Q: The target is MraZ, a transcriptional regulator from Chloroflexota, or possibly one domain of it.

Target sequence: MFLGEYEHTIDSKGRMAVPARFRVQLDRGAVIGKGMGACLSIYTMARWEEKSNELTAGKSSEELRDFERRIYPSASEVELDGQGRIVLPAKLRAYARLETEVTVVGVRDHIEIWNRGTWQAYQERLDAEGSGIPF

Starting minibinder: MEEVKKQYEKLKKIMEKLGVSTDDLAGVFEADNPAYALFLVAFQFFMSTDFEDPKDKQEVIEIINALDKLLN

Predicted structure:
Amino acid sequence: MFLGEYEHTIDSKGRMAVPARFRVQLDRGAVIGKGMGACLSIYTMARWEEKSNELTAGKSSEELRDFERRIYPSASEVELDGQGRIVLPAKLRAYARLETEVTVVGVRDHIEIWNRGTWQAYQERLDAEGSGIPF
Amino acid sequence: MEEVKKQYEKLKKIMEKLGVSTDDLAGVFEADNPAYALFLVAFQFFMSTDFEDPKDKQEVIEIINALDKLLN
């Protein structure tokens, strides 16, 4: 389970430290892809496989390969390095308009990475609508 | 195109039911391939959502699979 909001940065090599509280849950590998909204999502390998298997049940080998070809260009396997960092692929960083300053958010079963300004604007919109009350 | 619109409305309804913003749907029909664009939004929604109602989860799976067939 992933909870909390953390301010982090992306370095010149496109790496971002994963919040320390999240690292143990990612030690068996992770998948990063496009998130809902202008963000990136990080799933544990186990969660990715579980949900992917639900989508592919009953597909022939050809159907499965075609399905995977539609998905793989937008997703990437990532691993923590010795300093607890992951490499954020440049194509995904461009999708989410990520700059140096980012907000890392735990959203129960996955992690999201947001441009700090985009996240701030989103939170302000939720507060105005009465639905964005964090704990 | 009719089938894409059908799946779009189904996905939009579930996103709204679950309180998920439909902003990602805004550009679907302006994309070079609307079926592929909608497929990606549906996939992203499925992967990022922890469904409480199994019927909602199953309906999103069916939306994704219907769009996958259109793309073949």

What is the site like?

A: The target offers hydrophobic W48, L55, F67 and I71 on helices, charged K51, E54 and R70 among them, and a loop carrying M36. All structures and binding effects here are computed, not measured. Each mutant is compared with the template, the best design so far.

Q: Binder I64 rests against target L55, and binder L71 against target R70. What's the binding outcome of I64E with L71I?

A: A large predicted reduction. No reliable bound structure emerges. Placing a charge against leucine may be costly, but either change could be responsible.

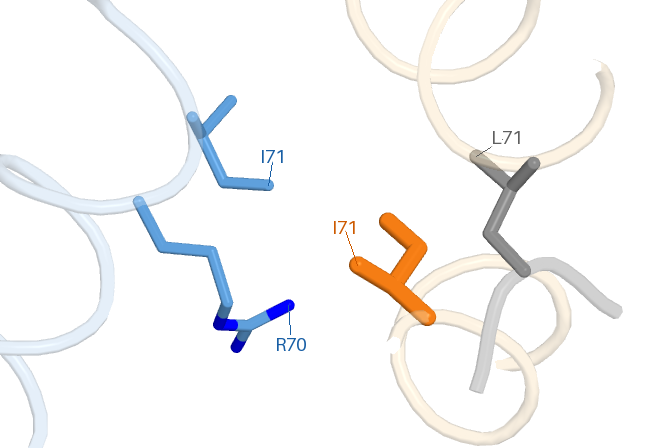
L71I near target R70 and I71, with the old side chain gray, the new one orange and target residues blue. Each close-up shows one of several predicted models, with close polar atoms joined by dashes; the description keeps to bonds found in a majority of the models.

Q: Binder S48 grazes target M36, Y43 and H110. Does pairing S48A with I64F, beside target L55, lose affinity?

A: No, predicted affinity is roughly preserved, and the template stays. A48 meets target M36 and F64 adds target F67, but binder F39 loses F67 and binder I61 loses L55. The gains and losses may cancel.

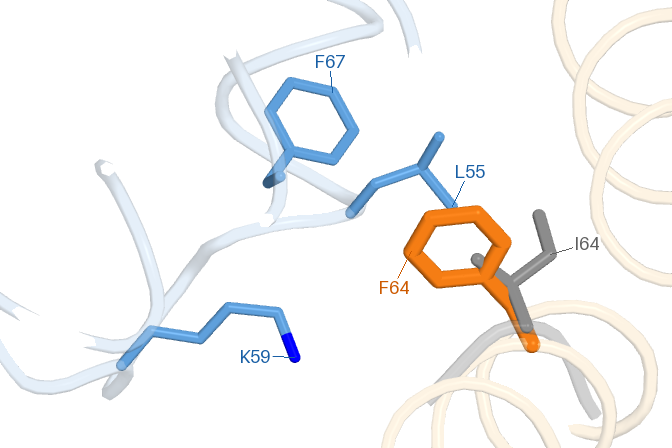
I64F beside target L55, K59 and F67.

Q: Binder E62 has no steady contact, and S48 only those faint ones. Would S48Q with E62N be a step backward?

A: Yes, modelled binding worsens sharply, leaving no dependable placement. Glutamine may crowd the space near target M36, though its effect isn't isolated.

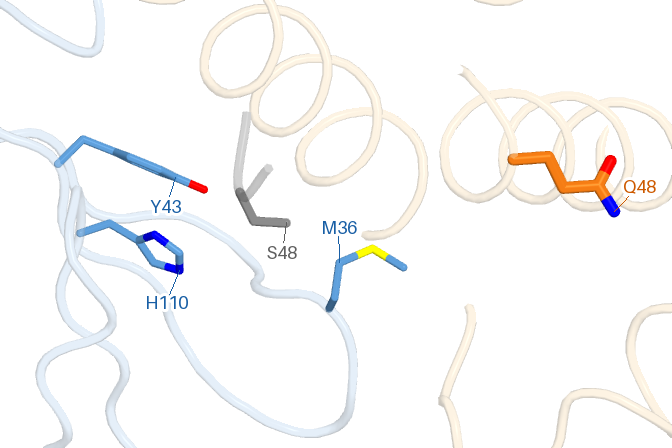
S48Q, overlaid on the template's pose, near target M36, Y43 and H110.

Q: Binder F46 lies against target K51, E54 and L55, and its backbone hydrogen-bonds to K51. Predict the outcome of F46S on complex formation.

A: It is predicted to be disfavoured. Only the backbone bond survives, and binder I61 also loses target L55. Serine is probably too small to cover this patch.

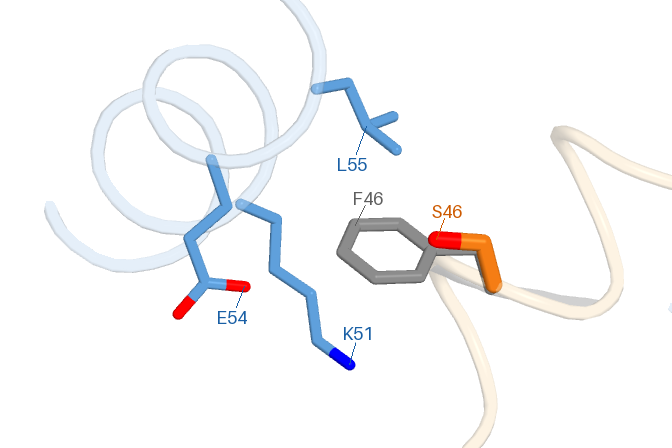
F46S beside target K51, E54 and L55.

Q: And the binding outcome of F46H, replacing that same ring?

A: A predicted improvement, and this becomes the template. Histidine keeps the old contacts and adds hydrogen bonds to target E54 and the K51 backbone. A compact polar ring seems to suit this partly charged surface.

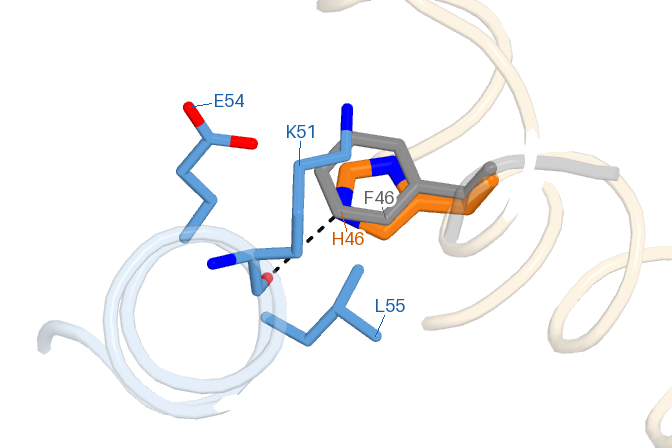
F46H beside target K51, E54 and L55.

Q: Binder loop residue V20 just brushes target M36. Does V20M lose affinity?

A: No, computed affinity holds about level, so the template stays. Methionine finds no steady partner, suggesting this position contributes little.

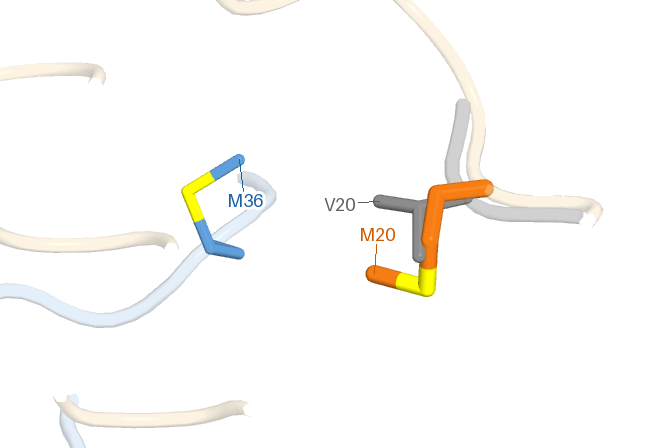
V20M near target M36.

Q: F43, on the binder's second helix, nestles against target W48, L55 and I71. Would F43E be a step backward?

A: Yes, predicted binding worsens. Glutamate keeps only I71, and several nearby contacts go, though binder I64 gains target F67. A carboxylate is likely a poor match for this hydrophobic patch.

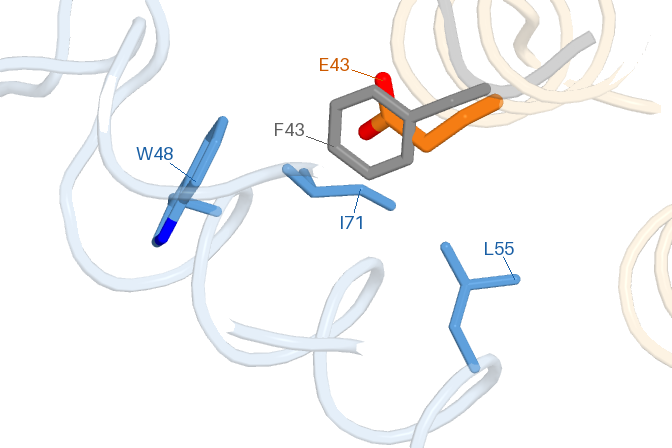
F43E facing target W48, L55 and I71.

Q: Binder H46 engages target K51, E54 and L55, and binder I64 touches L55. How does H46D with I64M affect complex formation?

A: It is predicted to be strongly disfavoured, with no credible docked arrangement. Aspartate may repel target E54, but methionine's share is unknown.

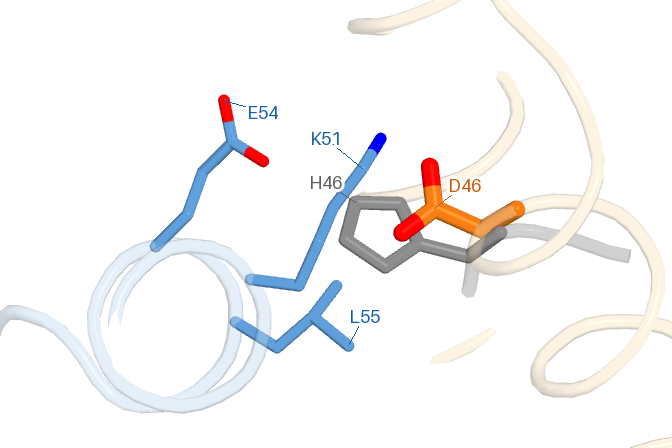
H46D beside target K51, E54 and L55.

Q: Binder loop residue D24 touches target M36 and hydrogen-bonds to the G37 backbone. What's the binding outcome of D24W?

A: A predicted reduction. Tryptophan lies against both residues but loses the hydrogen bond, which the added bulk apparently cannot replace.

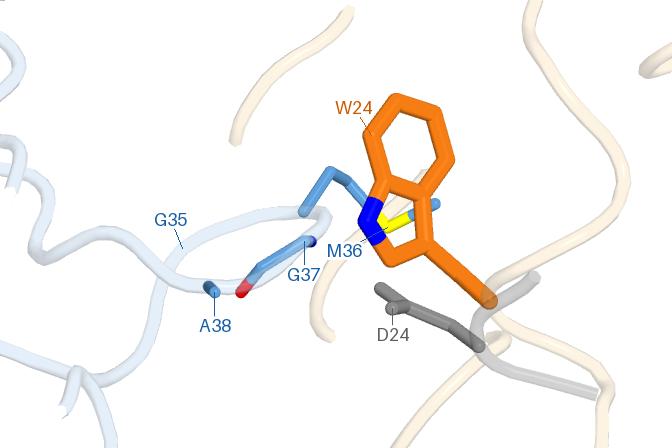
D24W beside target G35, M36, G37 and A38.

Q: I64, on the binder's third helix, still contacts target L55. Does I64V alone lose affinity?

A: No, it gains predicted affinity and is carried forward. Valine touches target L55 and F67, and binder N65 gains a hydrogen bond to the L55 backbone. The shorter side chain may let the helix settle closer.

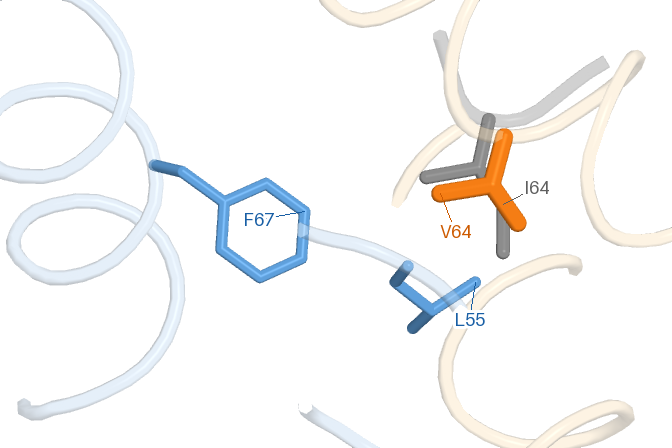
I64V beside target L55 and F67.

Q: Binder Q44 touches target K34 and M36 and hydrogen-bonds to the G35 backbone, while binder L70 has no steady partner. Would Q44T with L70A be a step backward?

A: No, a predicted step forward, and both join the template. T44 sits against target G35 and M36 without the hydrogen bond, and A70 stays clear. The contacts don't explain the gain, and neither change can be credited alone.

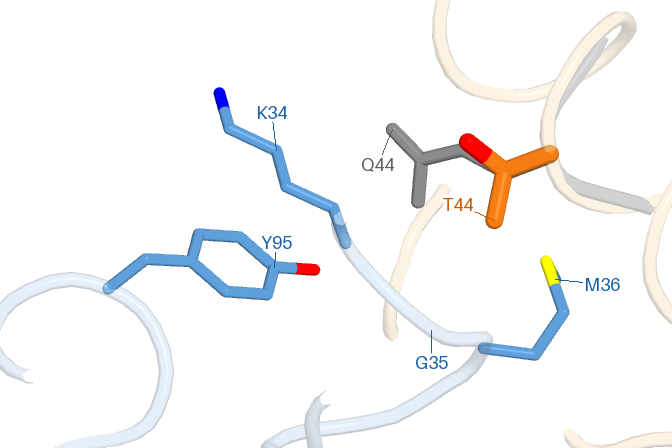
Q44T beside target K34, G35, M36 and Y95.

Q: Binder F39 lies against target F67, R70 and I71, and binder K57 forms a salt bridge with target E54. Predict the outcome of F39W with K57R.

A: Complex formation is predicted to be disfavoured. W39 keeps the same partners, but R57 hardly reaches E54, and binder V64, N65 and D68 each lose a contact. The broken bridge or the larger ring could be unsettling the third helix.

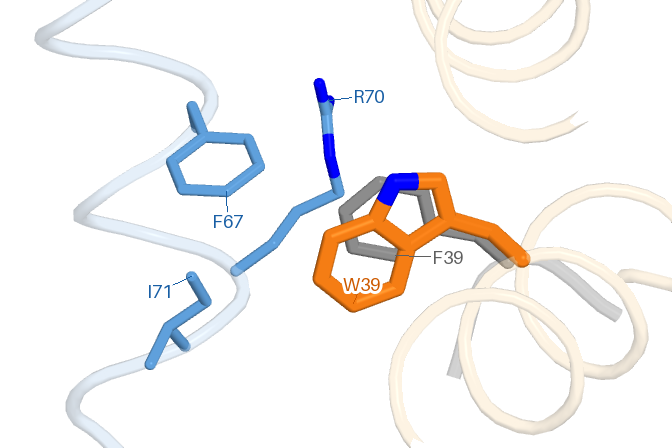
F39W against target F67, R70 and I71.

Q: Binder K69 makes no lasting target contact. What's the binding outcome of K69D?

A: No meaningful predicted shift, so the template stays. Aspartate makes no steady contact either, probably explaining why the charge reversal is tolerated.

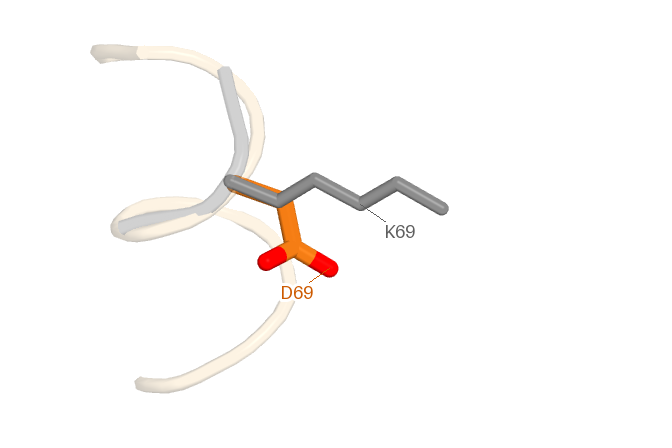
K69D, with no target residue close enough to draw.

Q: Binder K57 pairs with target E54, and binder I61 touches E54 and L55. Does K57N with I61V lose affinity?

A: Yes, modelled affinity drops. V61 keeps both partners, N57 trades the salt bridge for a hydrogen bond, and binder H46 loses its bond to the target K51 backbone. Losing the charge pair may matter, but it isn't tested alone.

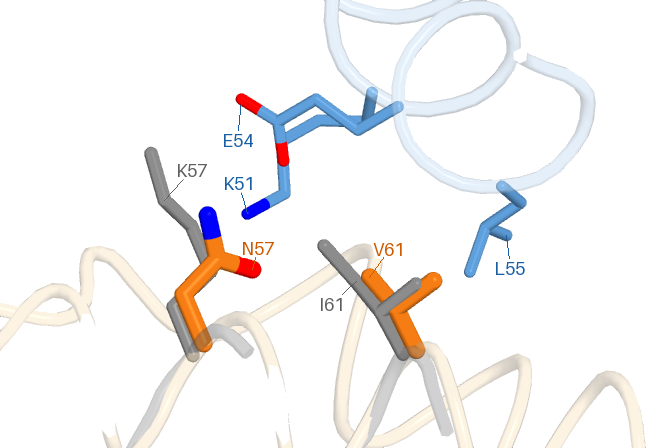
K57N and I61V near target K51, E54 and L55.

Q: Binder D24 holds target M36 and G37, while binder F51 skims target K51. Would D24R with F51L be a step backward?

A: Yes, predicted binding weakens. R24 keeps M36 and hydrogen-bonds to target Y95 and the G35 backbone, while L51 has no steady contact. As with tryptophan, the G37 bond disappears, a possible cause, though F51L may contribute.

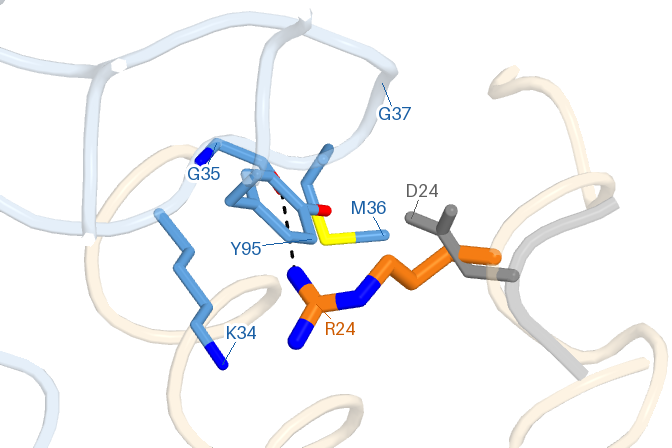
D24R beside target K34, G35, M36, G37 and Y95.

Q: Binder H46 bonds to target K51 and E54, and binder V64 touches target L55 and F67. Predict the outcome of H46Y with V64Y.

A: Complex formation is predicted to be strongly disfavoured. The tyrosines keep most contacts, but the bond to the K51 backbone goes, and binder F39, K57 and I61 each lose some packing. Together, the larger side chains may crowd the interface.

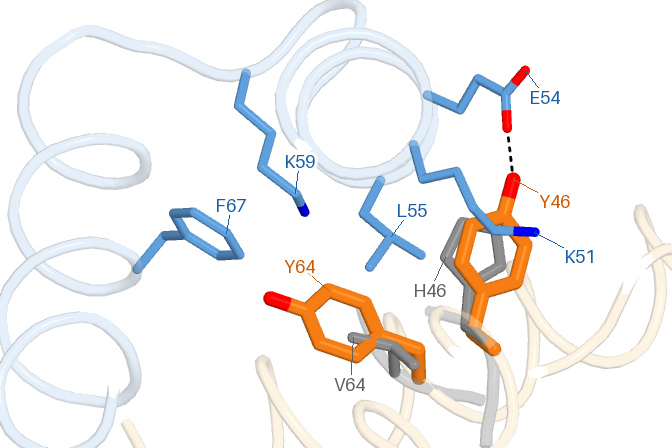
H46Y and V64Y near target K51, E54, L55, K59 and F67.

Q: Which design comes out best overall?

A: The template carrying Q44T, F46H, I64V and L70A. It is predicted to bind far better than the start, with a confidently modelled interface.

Final sequence: MEEVKKQYEKLKKIMEKLGVSTDDLAGVFEADNPAYALFLVAFTFHMSTDFEDPKDKQEVIEIVNALDKALN

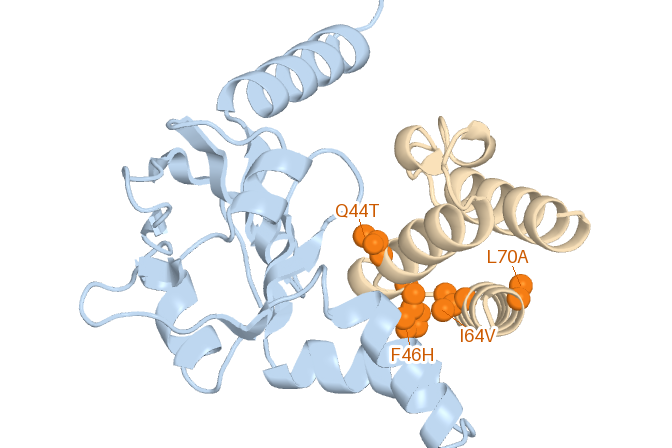
The final complex, with the target pale blue, the binder pale orange and side chains that differ from the start as orange spheres.

Q: What does this target want from a binder?

A: The predictions favour a hydrophobic centre, with binder F39, F43 and M47 covering target W48, L55, F67 and I71 between them. At binder 46 they favour histidine, which both packs and hydrogen-bonds, and at 64 a small hydrophobic valine. Threonine at 44 is favoured together with alanine at 70.

Around that centre, the best design keeps D24 bonded to the target G37 backbone and K57 paired with target E54. Binder D50 pairs with target R47 and R108, and binder D68 with target K59 and R70, though neither is varied here.

The predictions argue against an acid at 43, serine at 46, tryptophan at 24, and tyrosines at both 46 and 64. More tentatively, since these come from paired changes, they discourage acids at 46 or 64, glutamine at 48 and replacing K57.